The target is UPF0382 membrane protein C1782.12c.

Target sequence: MTIWNVAALTGLLSVGLGAYGSHGLQKRVQDPHLLKSWSTACTYLMFHSLATMAVSLHPVYGKSRWTGPLLITGSCLFSGTIYGLCLLPKGHSLRRILGPLTPIGGLVMLTGWATMLV

Starting antibody Fv, numbered sequentially along each chain: VH: QVHLVQSGAEVKEPGSSVTVSCKASGGSFLLLIISWVRQAPGQGLEWMGGIDPLYGLATSAQRFQGRVTFTADESTTTVYMDLSSLRSDDTAVYYCARDLDVYPYYDFKLSFGALDSWGQGTLVTVSS VL: EIVMTQSPATLSLSSGERATLSCRASRSVYTNLAWYQQKPGQAPRLLIYDASERFTGFSARFAGSGSGTEFTLTISSLQSEDSAIYYCQQYYPESPPTFGQGTKVEIK

Modelled complex:
Amino acid sequence: MTIWNVAALTGLLSVGLGAYGSHGLQKRVQDPHLLKSWSTACTYLMFHSLATMAVSLHPVYGKSRWTGPLLITGSCLFSGTIYGLCLLPKGHSLRRILGPLTPIGGLVMLTGWATMLV
Amino acid sequence: QVHLVQSGAEVKEPGSSVTVSCKASGGSFLLLIISWVRQAPGQGLEWMGGIDPLYGLATSAQRFQGRVTFTADESTTTVYMDLSSLRSDDTAVYYCARDLDVYPYYDFKLSFGALDSWGQGTLVTVSS
Amino acid sequence: EIVMTQSPATLSLSSGERATLSCRASRSVYTNLAWYQQKPGQAPRLLIYDASERFTGFSARFAGSGSGTEFTLTISSLQSEDSAIYYCQQYYPESPPTFGQGTKVEIK
């Protein structure tokens, strides 16, 4: 599966989960800060989907084994953990693992962007 | 089950410093977010701040900024509260407590929630 | 800073009566509110979180309700072991946690 197809999949997931956030999630989650976090997760996933597509077409960075995978892995980790934290009941033991992983996803995304500055 | 065991009672003179330790067991230390709450005799509860040992991130309540420091030692699974420039109104029982949950954060800002496991408390008396 | 105000300061009731404790926030904390029970000489115990979710180890006699700025803890049939001081606490993510001043519940 090419990096282009992975980026397309994450873009598709961002749209679908965004629609769920606008229509279905509110029946399950009443905390507006979690709803805001869900929206942030969708935004970051979409932007990094687009960034990875752009990287895949770049004459230098499209050949990098690091740039695209870091952008995608980081955004999936960042947004995926936020989605999990919004859907899991409070007190669930898995939330303690997902919480710390969110900023790690952010650092991985940051690193992916940084690889294009050297 | 997470268990928090604190250091023993202390009597201090005004202007000195105190360190209260809080040893955690029964869980993964780096996944614990620890708050510090104090209670003056006959008074209510006051949040002082907290720490995330995984990233070494600490936050203190504004009224204690400059006087309190929170640290963590992974090798001993212990968090510490250092309170300096002690006054007589710092006489209180100091509690460490674990955060029930983790709120999503993505900018390394530490959020604190409800506190589900509490240490036994440490009485710090500042003589006048 | 979000100020939490509890009422009444003291609630003296007979065994079996319904106790109603109020907690008010100076601005909306949505459902980010916890209740604690503290008996003399002991650390507080988490009783209710997220305004209405009962923590393990407490009977269904304890019920939390409310959202926004107004919150209520109800003890449906007061028993002698319920004599304690009860604190509310907000944990709105962008503010430092703050506690109410407490409501003392006594059995006559």

Every structure here was computed, and every verdict on binding comes from a prediction rather than a measurement.

The first variant was VH Asp101Asn, in CDR-H3. The aspartate lay against the target's Lys90 and Arg95 and formed a salt bridge with the arginine. Predicted binding was weaker than for the starting design, which remained the template. The model found no reliable pose, but asparagine keeps the size of aspartate while dropping its charge, so the charge probably mattered beside these basic residues.

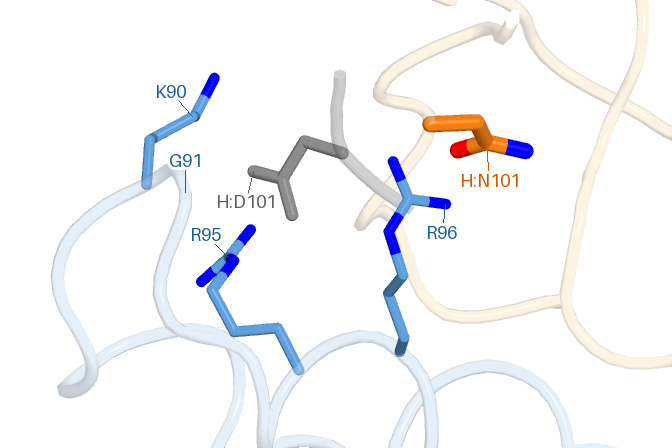
VH Asp101Asn overlaid on the template's pose near target Lys90, Arg95 and Arg96, with the old side chain in gray, the new in orange and target residues in blue. The close-ups each come from a single predicted structure, whose polar contacts are dashed; some don't hold up in repeat predictions, and the text doesn't count them.

VH Asp101Asn/Tyr105Phe repeated that substitution and also removed the hydroxyl from a tyrosine that rested on the target's Pro103. This variant was predicted to bind more weakly, and its placement was uncertain. Asn101 had been unfavorable alone, so the result said little about the phenylalanine.

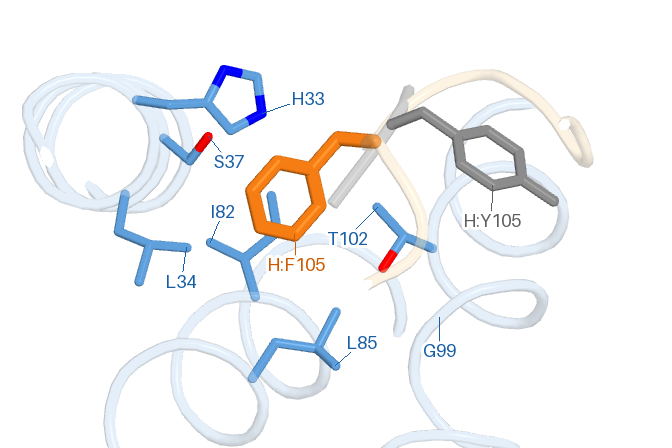
VH Tyr105Phe, with target residues including Leu34, Ile82, Leu85 and Gly99.

VH Tyr105Phe/Tyr106Ser changed neighboring tyrosines that touched target Pro103 and Phe78, respectively. The pair was expected to reduce affinity, and no dependable pose emerged. Serine has no ring to lay against Phe78, a plausible cost, though neither substitution was tested alone.

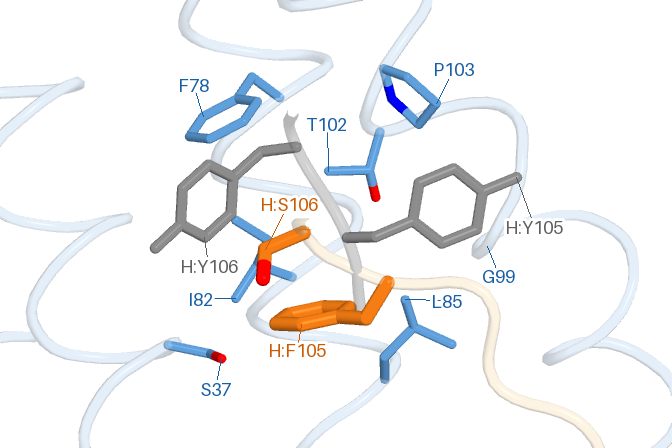
VH Tyr105Phe/Tyr106Ser, with target residues including Phe78, Ile82 and Pro103.

In VH Leu54Gly/Tyr106Phe, the original leucine in CDR-H2 sat on target Pro100, while the tyrosine met Phe78. By the model, this variant was less likely to bind, and it could not be placed with confidence. The loss of the leucine side chain, the tyrosine hydroxyl or both could have been responsible.

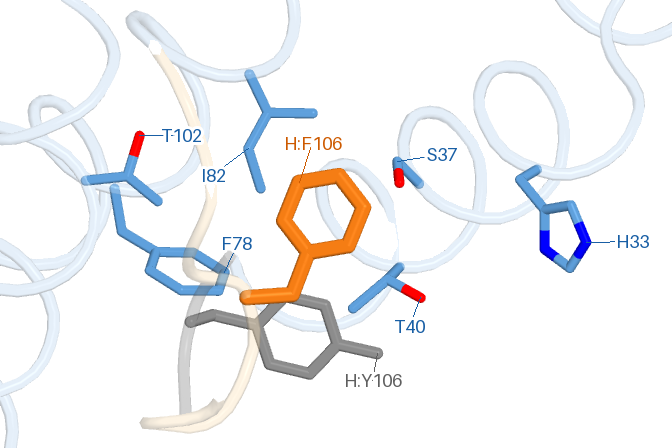
VH Tyr106Phe overlaid on the template's pose, near target Ser37, Phe78 and Ile82.

VH Pro104Ala came together with VL Asn32Asp. The proline nestled against target Leu34 and Leu85, and the CDR-L1 asparagine only grazed target Asp31 and Lys90. Predicted binding weakened, with no trustworthy pose. Alanine may have loosened CDR-H3, or the new carboxylate may have been repelled by target Asp31.

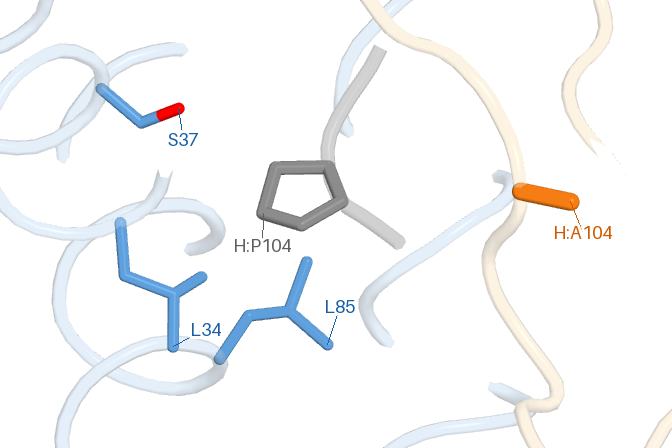
VH Pro104Ala overlaid on the template's pose, beside target Leu34, Ser37 and Leu85.

VH Tyr103Arg replaced a well-connected CDR-H3 residue, which hydrogen-bonded to target Asp31 and the Leu34 backbone and leaned on His33 and Leu34. Predicted binding was about the same, and the template was kept. The arginine formed a salt bridge with Asp31 but also came close to the target's positive Lys90, so gains and losses may have canceled.

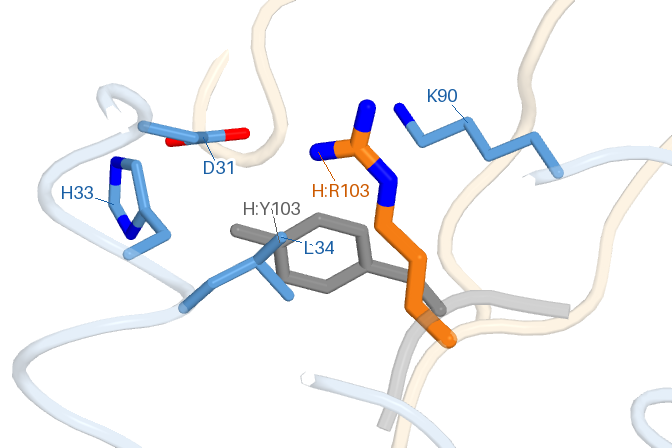
VH Tyr103Arg among target Asp31, His33, Leu34 and Lys90.

VH Pro104Leu/Lys109Asp exchanged the proline beside target Leu34 and Leu85 and reversed the charge of a lysine with no consistent target contact. The model expected reduced affinity and gave no reliable pose. Either substitution might have disturbed the shape of CDR-H3.

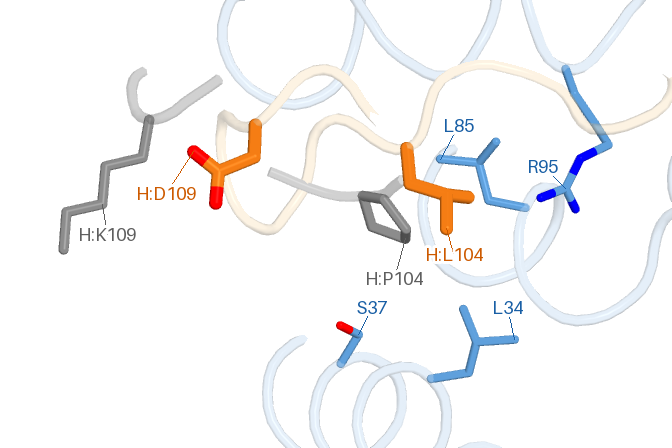
VH Pro104Leu/Lys109Asp, with target Leu34, Ser37, Leu85 and Arg95.

VH Tyr103Met returned to the tyrosine that engaged target Asp31, His33 and Leu34. Predicted affinity was essentially unchanged, and the template stayed. Methionine made no lasting contact with the target. Together with the arginine result, this suggested that the tyrosine contributed less than its contacts implied.

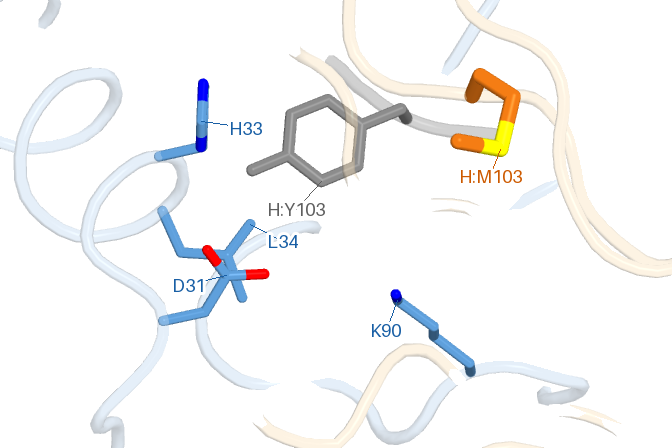
VH Tyr103Met near target Asp31, His33, Leu34 and Lys90.

VH Pro104Gly removed the ring that touched target Leu34 and Leu85, this time with no other change. The variant was predicted to bind more weakly and had no well-defined pose. Glycine offers no side chain for packing and frees the backbone, so either lost bulk or added flexibility could explain the result.

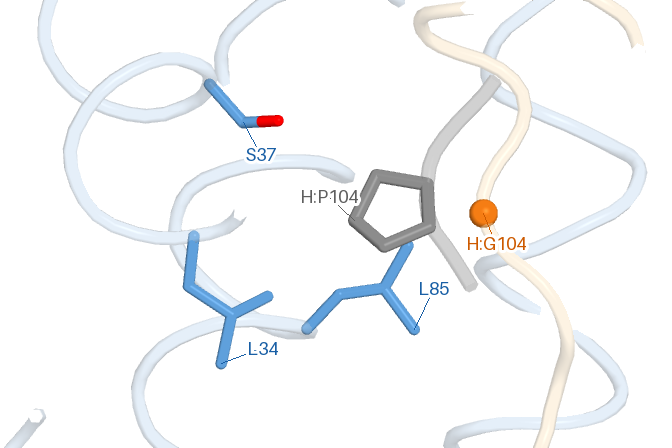
VH Pro104Gly beside target Leu34, Ser37 and Leu85.

VH Ile33Tyr/Pro104Ile changed the same proline along with a CDR-H1 isoleucine that brushed target Arg96. This variant was about as likely to bind as the template, by the model, and was not carried forward. Tyr33 lightly touched target Pro100, Ile104 skimmed Gly99, Pro100 and Pro103, and VL Tyr92 no longer packed against target His33. Proline was apparently replaceable in this combination, though the sparse contacts did not show why.

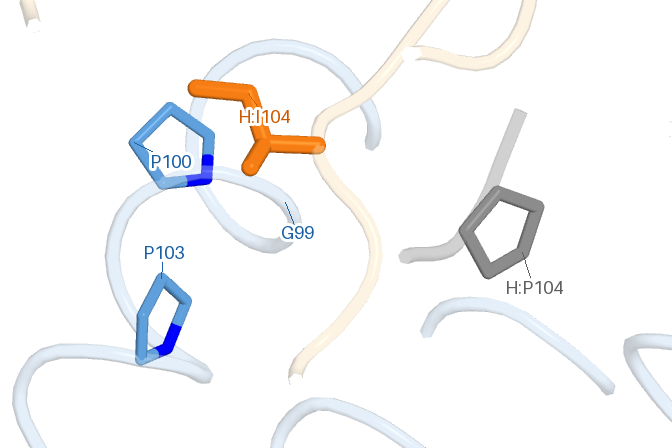
VH Pro104Ile, with the template overlaid on the new pose, near target Gly99, Pro100 and Pro103.

VL Tyr30Arg/Tyr92Phe altered a CDR-L1 tyrosine resting on target Pro32 and a CDR-L3 tyrosine that packed against His33 and hydrogen-bonded to it. Predicted binding was weaker, and the pose was unresolved. Phenylalanine cannot make that hydrogen bond and arginine adds a positive charge, but their effects could not be separated.

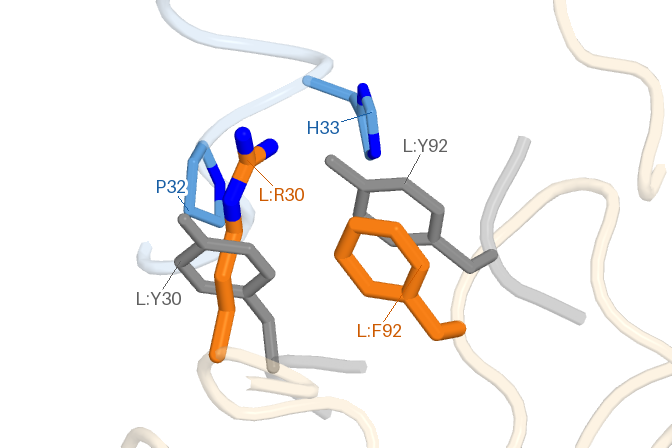
VL Tyr30Arg/Tyr92Phe beside target Pro32 and His33.

VH Asp52Phe was paired with VL Glu94Asp. The CDR-H2 aspartate had no steady partner on the target, and the CDR-L3 glutamate made only glancing contact with His33. The pair was expected to enhance affinity and became the new template. Phe52 packed against target Pro100, while Asp94 stayed at the fringe of His33. Aromatic rings stack well on proline, making the phenylalanine the likelier contributor, although it was not tested alone.

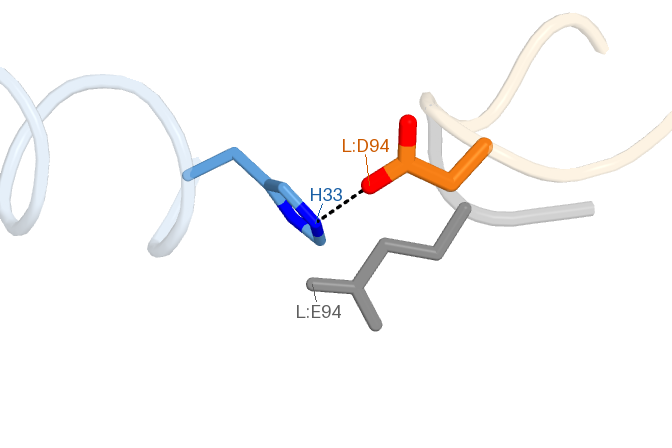
VL Glu94Asp next to target His33.

On this template, VH Tyr105Met replaced a ring that lay against target Gly99 and Pro103. The variant was predicted to bind more tightly and took over as the template. Methionine kept those contacts, reached Pro100 and formed a backbone-to-backbone hydrogen bond with Gly99, although VH Leu54 lost its hold on Pro100. A long, flexible side chain probably followed this glycine- and proline-rich surface better than a rigid ring, letting the backbones meet.

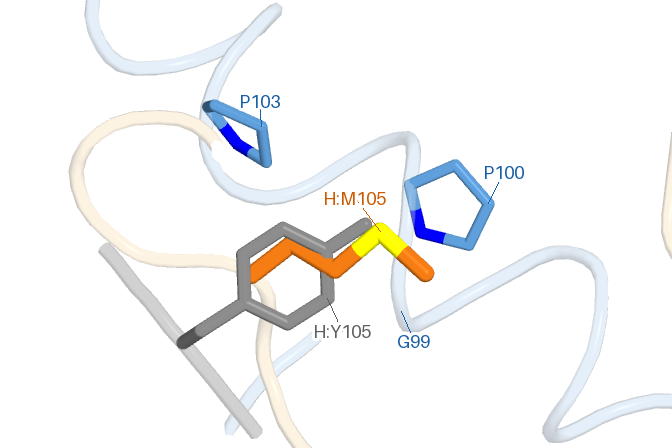
VH Tyr105Met against target Gly99, Pro100 and Pro103.

VH Met105Val then changed the methionine that spanned target Gly99, Pro100 and Pro103. Predicted binding fell, so methionine was retained. Valine only just reached Pro103, and the backbone hydrogen bond was gone. VH Tyr55 gained contact with target Pro103 and VH Val102 with Gly99, while VH Tyr106 lost Thr102. Hydrophobicity alone seemed insufficient here, with valine probably too short and branched to cover the patch.

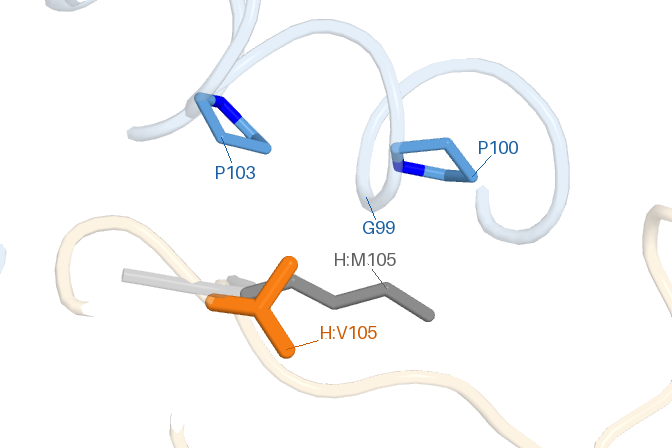
VH Met105Val near target Gly99, Pro100 and Pro103.

VL Tyr30Asp/Tyr92Asp revisited the light-chain tyrosines. Tyr30 still rested on target Pro32, but in this template Tyr92 only brushed Asp31, Pro32 and His33. By the model, the variant was more likely to bind, and it became the template. Asp30 kept the Pro32 contact despite sitting near the like charge of target Asp31, and Asp92 had only a faint contact with His33. These contacts did not explain the gain, but the rings were evidently dispensable in this setting.

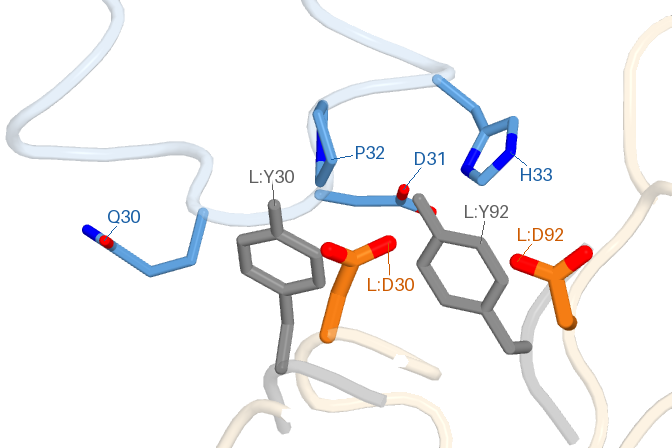
VL Tyr30Asp/Tyr92Asp near target Gln30, Asp31, Pro32 and His33.

VH Asp107Tyr/Phe108Ile changed an aspartate that grazed target Pro103 and a phenylalanine that covered Pro103, Ile104 and Leu107. Predicted binding was far weaker. Tyr107 remained peripheral, and Ile108 packed only on Pro103. VH Met105 lost its hydrogen bond to target Gly99 and its contact with Pro100, and VH Pro104 lost Thr102. New contacts from VH Leu54 to target Pro100 and VH Tyr106 to Ser37 did not compensate. The pair appeared to both uncover a hydrophobic patch and unseat the neighboring stretch of the loop.

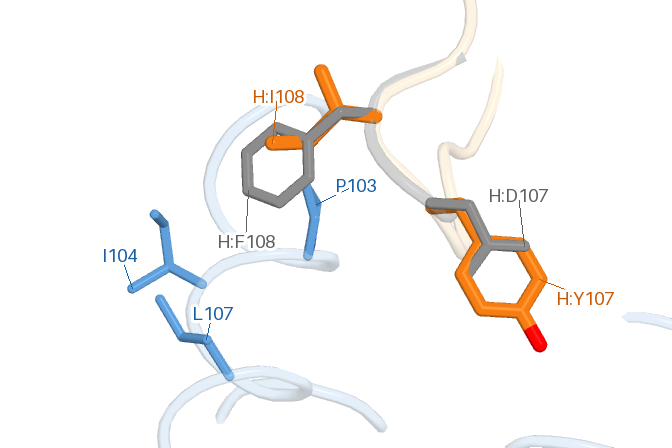
VH Asp107Tyr/Phe108Ile beside target Pro103, Ile104 and Leu107.

VH Ile33Thr was combined with VL Thr31Asp. The isoleucine lightly touched target Arg96, and the threonine had no regular target contact. The variant was expected to reduce affinity and was set aside. VH Thr33 still brushed Arg96, VL Asp31 grazed target Gln30, and VH Val102 gained packing on target Arg95. These small shifts offered no clear reason for the decline.

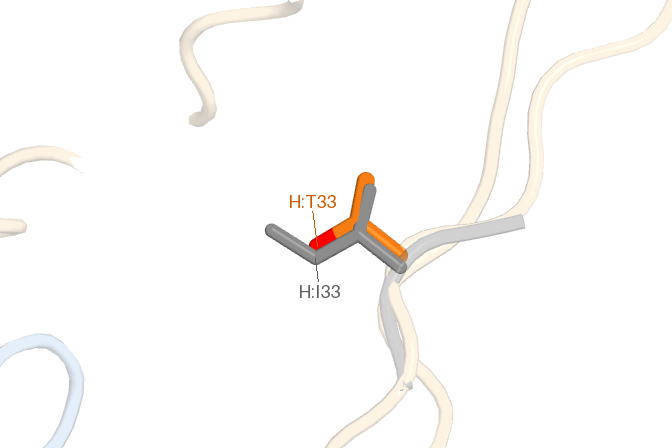
VH Ile33Thr, with no target residue close enough to be drawn.

The best design overall carried VH Asp52Phe/Tyr105Met and VL Tyr30Asp/Tyr92Asp/Glu94Asp. It was predicted to bind far more tightly than the starting antibody, with moderate confidence in the modelled interface.

Final sequence: VH: QVHLVQSGAEVKEPGSSVTVSCKASGGSFLLLIISWVRQAPGQGLEWMGGIFPLYGLATSAQRFQGRVTFTADESTTTVYMDLSSLRSDDTAVYYCARDLDVYPMYDFKLSFGALDSWGQGTLVTVSS VL: EIVMTQSPATLSLSSGERATLSCRASRSVDTNLAWYQQKPGQAPRLLIYDASERFTGFSARFAGSGSGTEFTLTISSLQSEDSAIYYCQQYDPDSPPTFGQGTKVEIK

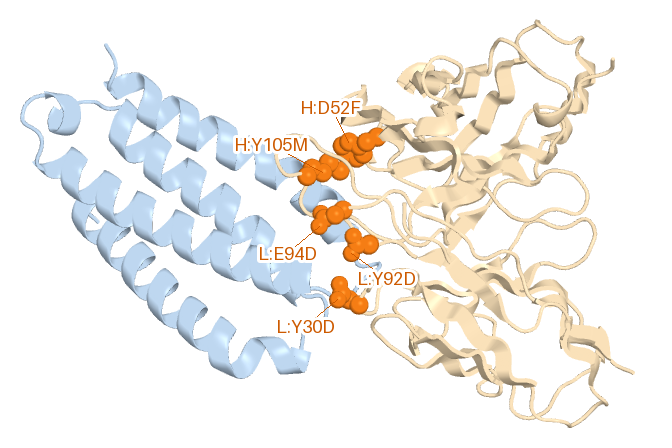
The final complex, with the target in pale blue, the antibody in pale orange and the side chains that differ from the start as orange spheres.

Against this target, the predictions favored an interface carried mainly by CDR-H3, with close nonpolar packing along the target helix from Gly99 to Leu107. That meant a long, flexible methionine at VH 105, which allowed a backbone hydrogen bond to Gly99, and a phenylalanine at VH 108 across Pro103, Ile104 and Leu107. Aromatic VH Phe52 and Tyr55 covered target Pro100. On the adjoining surface, VH Pro104 packed against target Ile82, Leu85 and Thr102, while VH Tyr106 met Phe78 and hydrogen-bonded to Ser37.

The target's basic patch was best matched by negative charge. VH Asp101 formed salt bridges with Lys90 and Arg95, supported by VL Asp50 at Lys90, and the CDR-H3 backbone hydrogen-bonded to Arg95 and Arg96. Near target Pro32 and His33, the model favored aspartates at VL 30, 92 and 94, the last hydrogen-bonding to His33 in the final design, though all were introduced in pairs. VH 103 tolerated quite different side chains.

The clearest things to avoid, by these predictions, were neutralizing VH Asp101, putting glycine at VH 104 and shortening VH Met105 to valine. Changing VH Asp107 and Phe108 together to tyrosine and isoleucine carried the largest predicted cost.